# Nanobody mutations at the surface of a Bacillus DUF1659 protein

The target is a DUF1659 domain-containing protein from Bacillus, possibly a single domain of it. The site is a set of strands and adjoining loops with exposed aromatic, aliphatic and polar side chains.

Target sequence: MAQTILVKSTLSLVFDHGFNRDGKPLYKTKTFTNVDEKATADELETAGAAIAALTDTPLVTIARNDYFEIY

Starting nanobody (VHH, 123 residues): QVQLVESGGGLVQAGGSLRLSCTASGRTFSIVEMAWFRQAPGKERDRVSAIRWYSDYTWYHDSVKGRFTISRDNAKNTVYLQMNSLKPEDTAVYYCAAETLIDVPDLDFSEYWGQGTQVTVSS

Predicted structure:
């Protein structure tokens, strides 16, 4: 029977940097490693909002990225 | 995922006004931007205006600044284009587009289009 193992979790914050003069959207990502696998959505949202409050750049989204291996 | 339905097009006299609406359905939580494009016969599709879904950033093509206003109602998943002081040159099929974020952290996006609504401005 195949098994899955979580090997890595990251948290990415996507920030809105507006438009260039041609109307193309500009975004930037900040990614944090070693996210606790037991962190809840509420805890992650609170952490992301706290980081976003340090800047005037609007936060677009908070995403958790989990990497699994199958063996 | 995302379906877009435009409405509000029609025939109007030069100097008149129209308001276009575009309502999104499906996986709308991934939408990060809505935009209006237009295409006149024999021309390429041109970007008219765009609005970020979760911030106050807006963009207007120079040809419509001061005459067109984009706005949104997130609760209704709807974007509007208020078109004032219309000119015959504004005659086109107007398309709604949505940009969705599908992969983070690599910032990968998908784009969805409505079927378009005809706007005709007579002199």

All structures and outcomes are predictions, untested by experiment. Numbering is sequential along each chain and follows no antibody scheme. Each round mutates the template, the best design so far. Residues belong to the binder unless marked as the target's.

Initially, CDR2 surrounds target Phe19 with Ala50, Arg52, Tyr57 and Trp59, while Arg52 and Ser55 engage target Asp16. In CDR1, Val32 meets target Val60 and Glu33 meets target Phe19. CDR3 covers target Val14, Tyr27 and Ala63.

## Round 1: Trp59His + Glu99Thr

Trp59His + Glu99Thr comes out behind in the prediction. Trp59 lies against target Phe19, Asp22 and Gly23 and hydrogen-bonds to the backbone of target Arg21, whereas Glu99 is peripheral. The variant has no reliable placement, perhaps because histidine covers less of this loop.

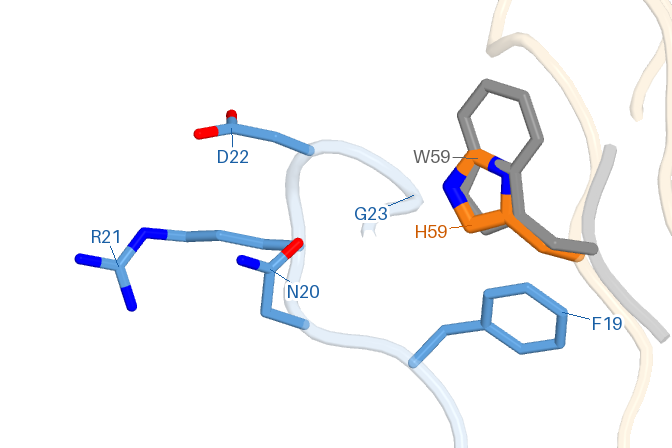
Trp59His beside target Phe19 and Arg21, with the old side chain gray, the new one orange and target residues blue. The close-ups each come from a single predicted structure, whose polar contacts are dashed; only those that persist from model to model count as bonds in the text.

## Round 2: Thr58Phe + Leu101Phe + Pro105Thr

Thr58Phe + Leu101Phe + Pro105Thr finishes about level with the template and is not kept. Phe101 rests on target Val14, Tyr27 and Thr61, where leucine made little contact, and the Val104 backbone bonds to target Thr29. Leu107 loses target Val14, possibly offsetting these gains. Positions 58 and 105 stay marginal.

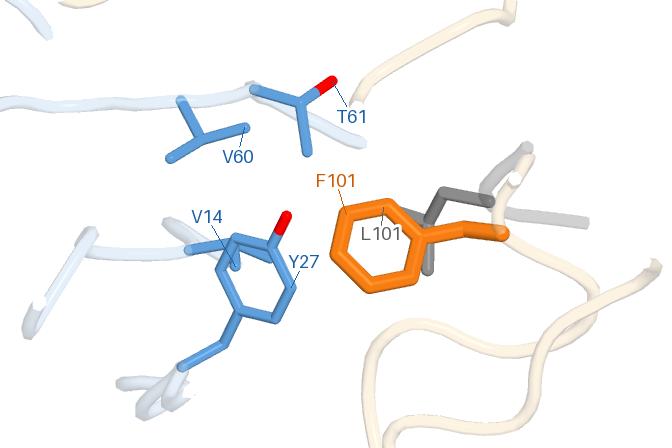
Leu101Phe with target Val14, Tyr27 and Thr61.

## Round 3: Glu33Trp + Ala50Ile

The prediction puts Glu33Trp + Ala50Ile behind. Both original residues touch target Phe19, and the variant cannot be positioned with confidence. Two enlarged side chains may crowd that ring.

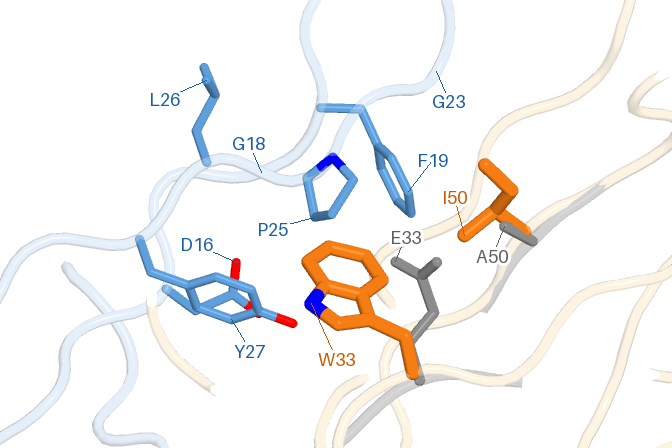
Glu33Trp + Ala50Ile overlaid on the template's pose, near target Phe19, Pro25 and Tyr27.

## Round 4: Glu33Ile + Trp59Met + Val104Met

Glu33Ile + Trp59Met + Val104Met also comes out behind. It alters two partners of target Phe19 and the valine covering target Val14 and Ala63. Methionine cannot donate tryptophan's hydrogen bond, but without a dependable complex the cause remains open.

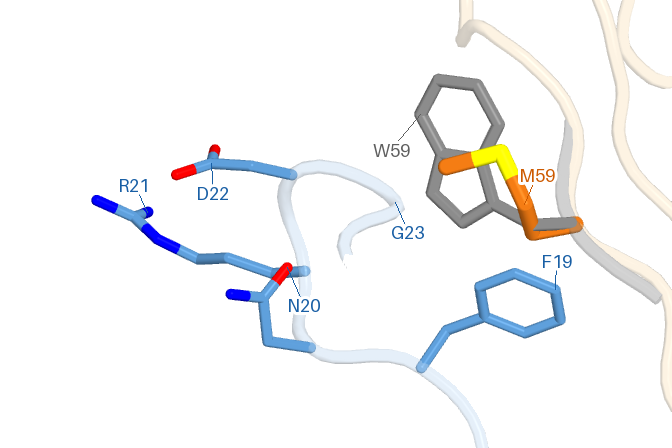
Trp59Met overlaid on the template's pose, beside target Phe19 through Gly23.

## Round 5: Ser55Asp + Tyr57His

With Ser55Asp + Tyr57His, the design falls behind. Ser55 hydrogen-bonds to target Asp16, and Tyr57 spans target Asp16 through Phe19 and Pro58. The new arrangement is uncertain, though repulsion between the two aspartates is plausible.

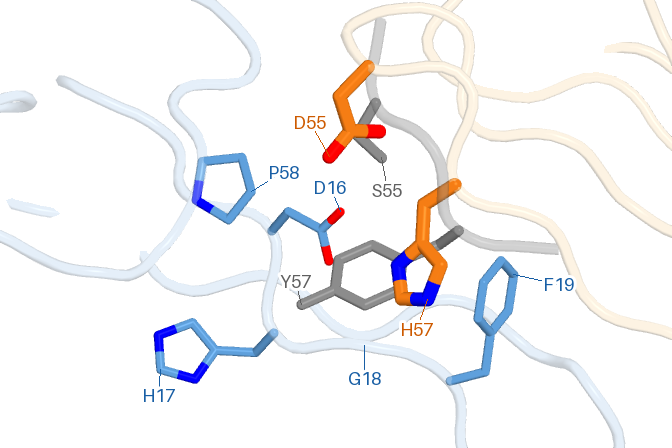
Ser55Asp + Tyr57His with target Asp16, Phe19 and Pro58.

## Round 6: Tyr57Asp + Thr58Val + Leu107Val

Tyr57Asp + Thr58Val + Leu107Val roughly ties with the template, which stays. Asp57 retains packing only on target Phe19 and brings a like charge near target Asp16. Val107 keeps target Tyr27 but loses target Val14, and Val58 remains peripheral. Elsewhere, Leu101 gains target Thr61 as Glu33 leaves target Phe19. The contacts do not explain why these losses are tolerated.

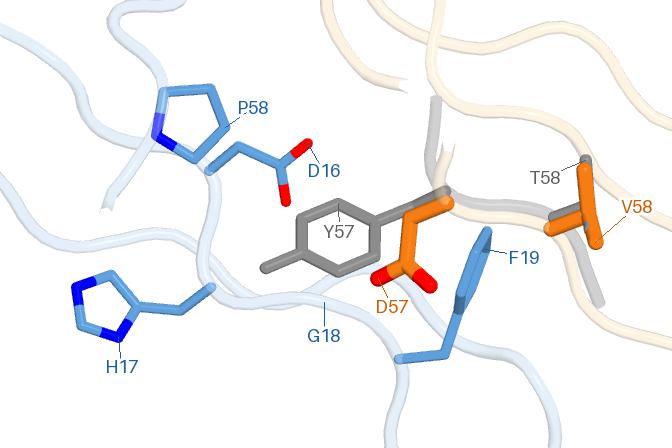
Tyr57Asp + Thr58Val with target Asp16 and Phe19.

## Round 7: Arg52Ser + Ser55Pro + Trp59Tyr

Arg52Ser + Ser55Pro + Trp59Tyr lands behind in the prediction. It removes the side chains that form a salt bridge and a hydrogen bond with target Asp16, and shrinks the ring beside target Phe19. No trustworthy pose emerges. Proline may also distort CDR2.

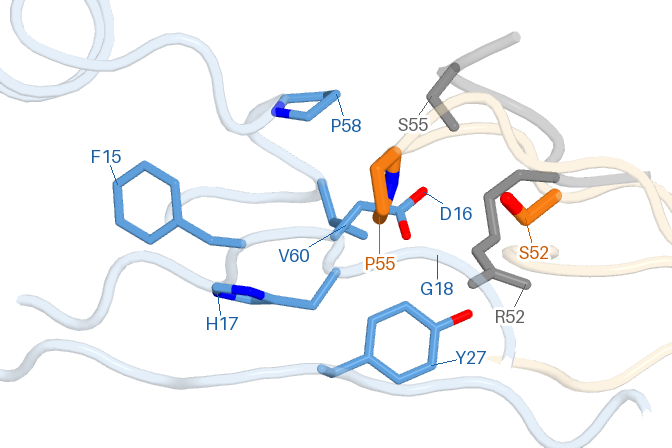
Arg52Ser + Ser55Pro overlaid on the template's pose, near target Asp16, Tyr27 and Pro58.

## Round 8: Ser55Asn + Tyr57Trp + Pro105Ala

Ser55Asn + Tyr57Trp + Pro105Ala comes out behind. Ser55 and Tyr57 both adjoin target Asp16 and Pro58, while Pro105 only grazes the strands. Larger residues may fit poorly in the shared space, although the variant's placement is unresolved.

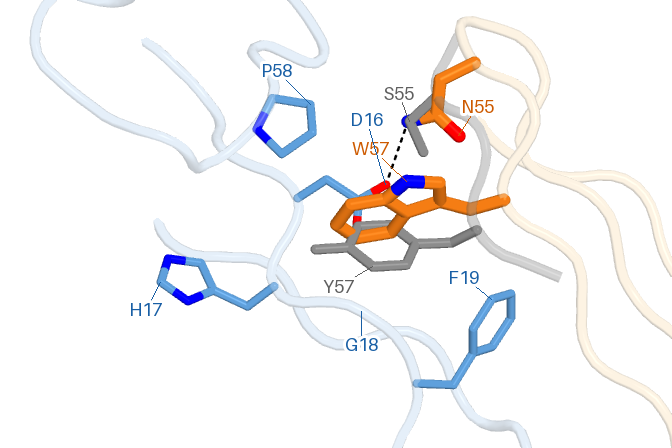
Ser55Asn + Tyr57Trp with target Asp16, His17 and Pro58.

## Round 9: Val104Ala + Pro105Glu + Asp106Thr

Val104Ala + Pro105Glu + Asp106Thr comes out ahead in the prediction and becomes the template. Position 104 trades packing on target Val14 and Ala63 for a backbone hydrogen bond to target Thr29. Glu105 lies on target Thr31 and hydrogen-bonds to target Asn65, both of which proline only brushed. Position 106 has no lasting contact before or after.

The unchanged Leu107 adds target Lys28 and Thr29. A smaller side chain and release of the proline constraint may together let CDR3 settle along this polar stretch of strand.

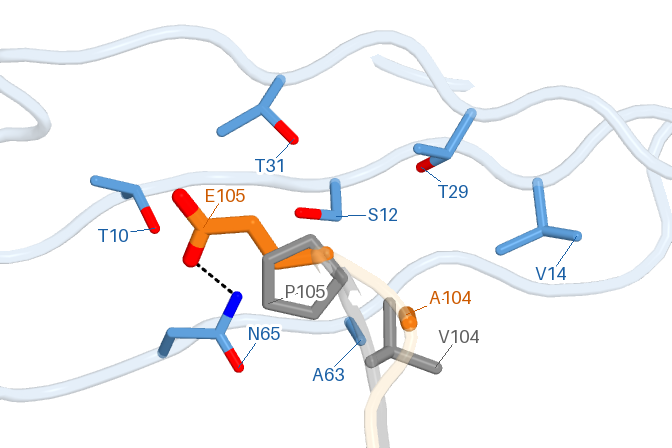
Val104Ala + Pro105Glu with target Val14, Thr29, Thr31 and Asn65.

## Round 10: Val32Leu + Glu99Pro + Leu101Tyr

Val32Leu + Glu99Pro + Leu101Tyr falls behind the new template. Val32 sits on target Val60, and the other two positions make only glancing contact. The variant has no convincing pose, and either added bulk or a proline-constrained CDR3 could be responsible.

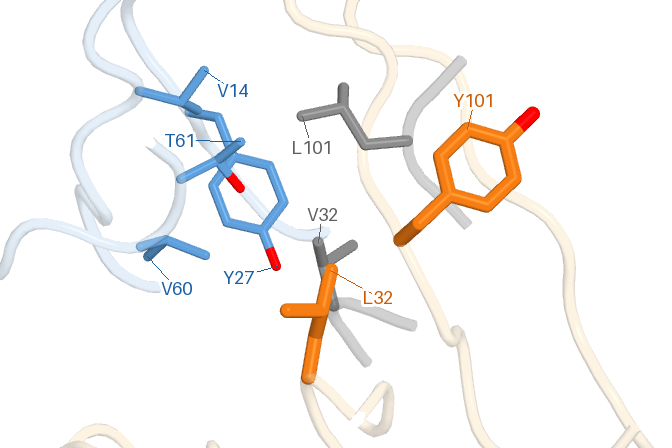
Val32Leu + Leu101Tyr with target Val14, Val60 and Thr61.

## Round 11: Arg52Gly + Asp103Asn

Arg52Gly + Asp103Asn comes out far ahead in the prediction and is carried forward. Arg52 forms a salt bridge with target Asp16, hydrogen-bonds to target Gly18 and Tyr27, and leans on target Phe19 and Pro25. Glycine gives up nearly all of this, while position 103 loses a faint contact with target Asn65.

In exchange, Val32 packs against target Tyr27, Tyr54 against target Val60 and Ser55 against target Asp16. Arginine may have held the neighboring loops away despite its many contacts, though the effects of the two mutations cannot be separated.

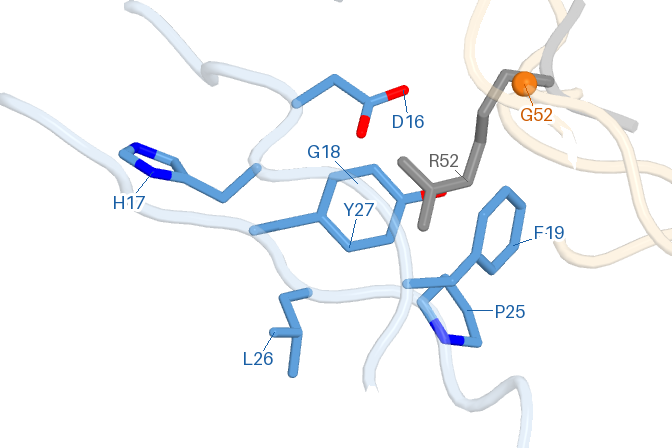
Arg52Gly with target Asp16, Phe19, Pro25 and Tyr27.

## Round 12: Ile51Asp + Ala104Val + Phe109Tyr

The prediction places Ile51Asp + Ala104Val + Phe109Tyr behind. Val104 keeps the backbone bond and adds target Ser12, Val14 and Ala63. However, Leu107 loses target Val14 and Lys28, and Glu105 shifts its packing from target Thr31 to target Asn65. Tyr109 still meets target Tyr27. Position 51 hardly reaches the target, so a charge there might instead disturb the nanobody's fold.

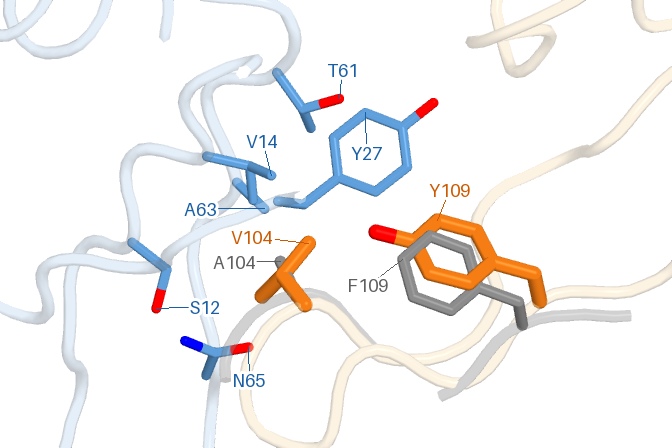
Ala104Val + Phe109Tyr with target Ser12, Val14, Tyr27 and Ala63.

## Round 13: Glu33Asp + Thr100Val + Ser110Arg

Glu33Asp + Thr100Val + Ser110Arg moves ahead and becomes the template. Asp33 gives up target Phe19, keeps target Pro25 and gains a hydrogen bond to target Tyr27. The shorter carboxylate may be better placed for the tyrosine hydroxyl. Positions 100 and 110 make no persistent contact but could contribute indirectly.

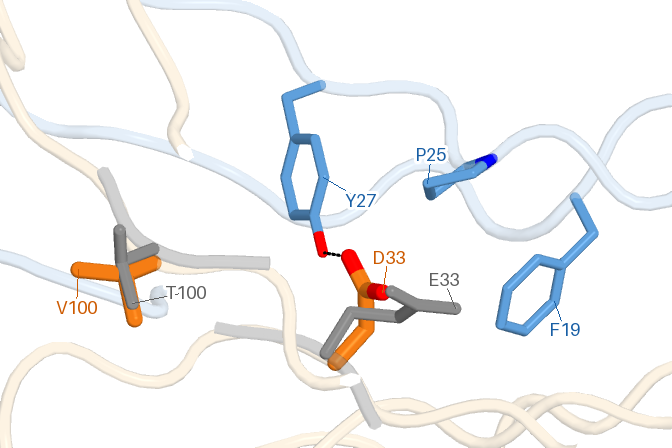
Glu33Asp + Thr100Val with target Phe19, Pro25 and Tyr27.

## Round 14: Val32Tyr + Gly52Met + Leu101Thr

Val32Tyr + Gly52Met + Leu101Thr ends up behind. Tyr32 reaches target Val14 and Thr61, which position 101 relinquishes, and Met52 covers the surface arginine once occupied. Meanwhile, Tyr54, Ser55 and Tyr57 lose packing on target Val60, Asp16 and His17, respectively. This partly reverses round 11 and suggests again that bulk at 52 displaces its neighbors.

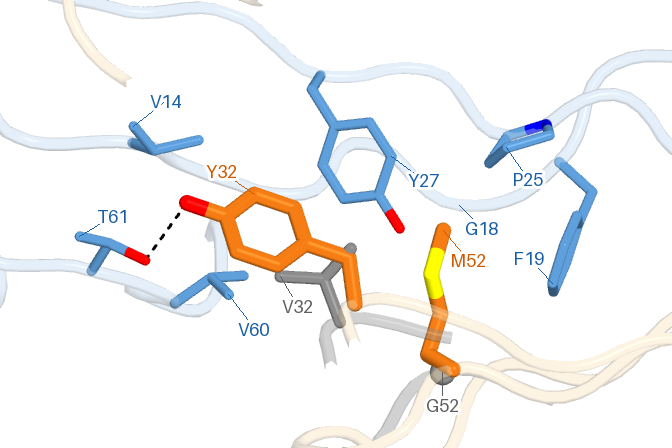
Val32Tyr + Gly52Met with target Val14, Phe19, Tyr27 and Thr61.

## Round 15: Val32Ala + Asp108Glu

Val32Ala + Asp108Glu comes out about even and is not adopted. Ala32 loses target Val60 but retains its packing and backbone hydrogen bond with target Tyr27, which may be the more important partner. Neither acid at 108 steadily engages the target.

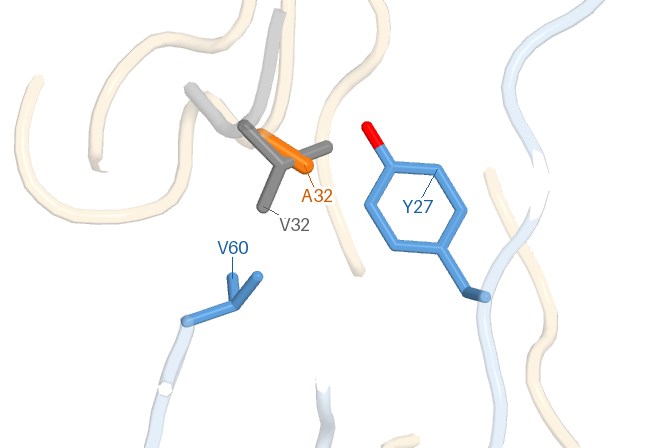
Val32Ala with target Tyr27 and Val60.

## Round 16: Val32Ile + Asp33Val + Tyr57Phe

Val32Ile + Asp33Val + Tyr57Phe finishes behind in the prediction. Phe57 preserves tyrosine's contacts, Val33 rests on target Phe19, Pro25 and Tyr27, and Glu99 gains target Pro25. Yet positions 32 and 33 lose their hydrogen bonds to target Tyr27, and the extra packing apparently does not compensate.

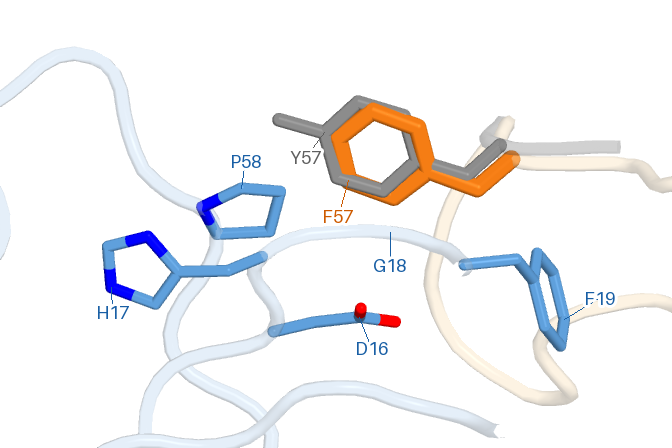
Tyr57Phe with target Asp16 through Phe19 and Pro58.

## Round 17: Ser55Ile + Glu99Trp + Phe109Trp

Ser55Ile + Glu99Trp + Phe109Trp comes out far behind. The nanobody shifts, and position 55 leaves target Asp16 and Pro58 for target Leu59, Val60 and Thr61. Trp99 covers target Lys24, Pro25 and Tyr27, where glutamate was peripheral, and Trp109 adds target Val14.

Phe37 gains target Gly23 and Glu111 forms a salt bridge with target Lys24, but Val32 loses target Tyr27 and Asp33 loses target Pro25. The added hydrophobic bulk seems to pull CDR1 out of place.

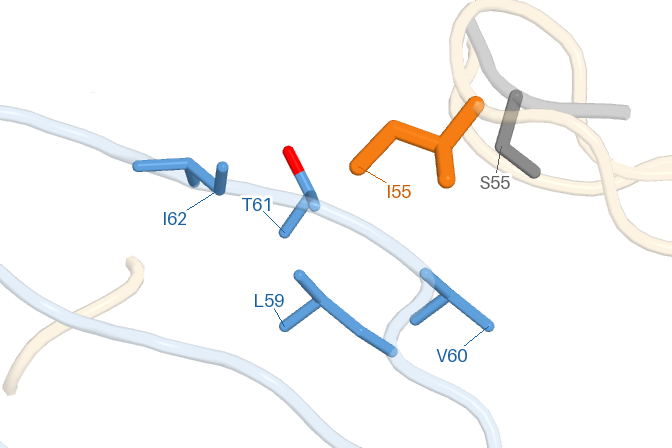
Ser55Ile near target Leu59 through Ile62, with the template overlaid on the variant's pose.

## The resulting design

The best design is that of round 13, far ahead of the start in the prediction and with a confidently modelled interface. It carries Glu33Asp + Arg52Gly + Thr100Val + Asp103Asn + Val104Ala + Pro105Glu + Asp106Thr + Ser110Arg.

Final sequence: QVQLVESGGGLVQAGGSLRLSCTASGRTFSIVDMAWFRQAPGKERDRVSAIGWYSDYTWYHDSVKGRFTISRDNAKNTVYLQMNSLKPEDTAVYYCAAEVLINAETLDFREYWGQGTQVTVSS

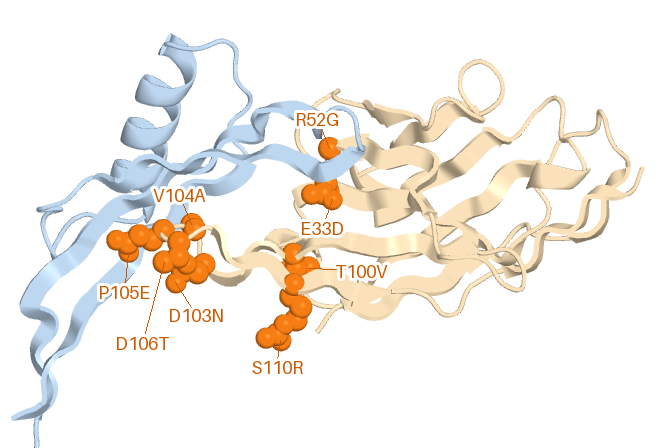
The final complex, with the target pale blue, the binder pale orange and mutated side chains as orange spheres.

## What the predictions favor

Because mutations come in groups, preferences at single positions are inferences. Around target Asp16 and Phe19, the predictions favor small residues at 50 and 52, a hydrogen-bonding Ser55 and the broad ring of Trp59. Tyr57 packs widely but is replaceable in one combination. Tyr54 and framework Arg47 flank this patch.

Target Tyr27 is best served by a compact residue at 32 that bonds through its backbone, a short acceptor such as Asp33, and packing from Leu107 and Phe109. Along the strands, the favored CDR3 places Leu101 on target Val14 and Thr61, the backbone of a small Ala104 at target Thr29, and polar Glu105 against target Thr31 and Asn65.

The predictions disfavor combinations that replace Ser55, Trp59 or Glu99, enlarge residue 32, make residue 33 hydrophobic or return bulk to 52. Overall, they favor side chains that let the loops sit close and keep their hydrogen bonds over larger ones that simply touch more of the target.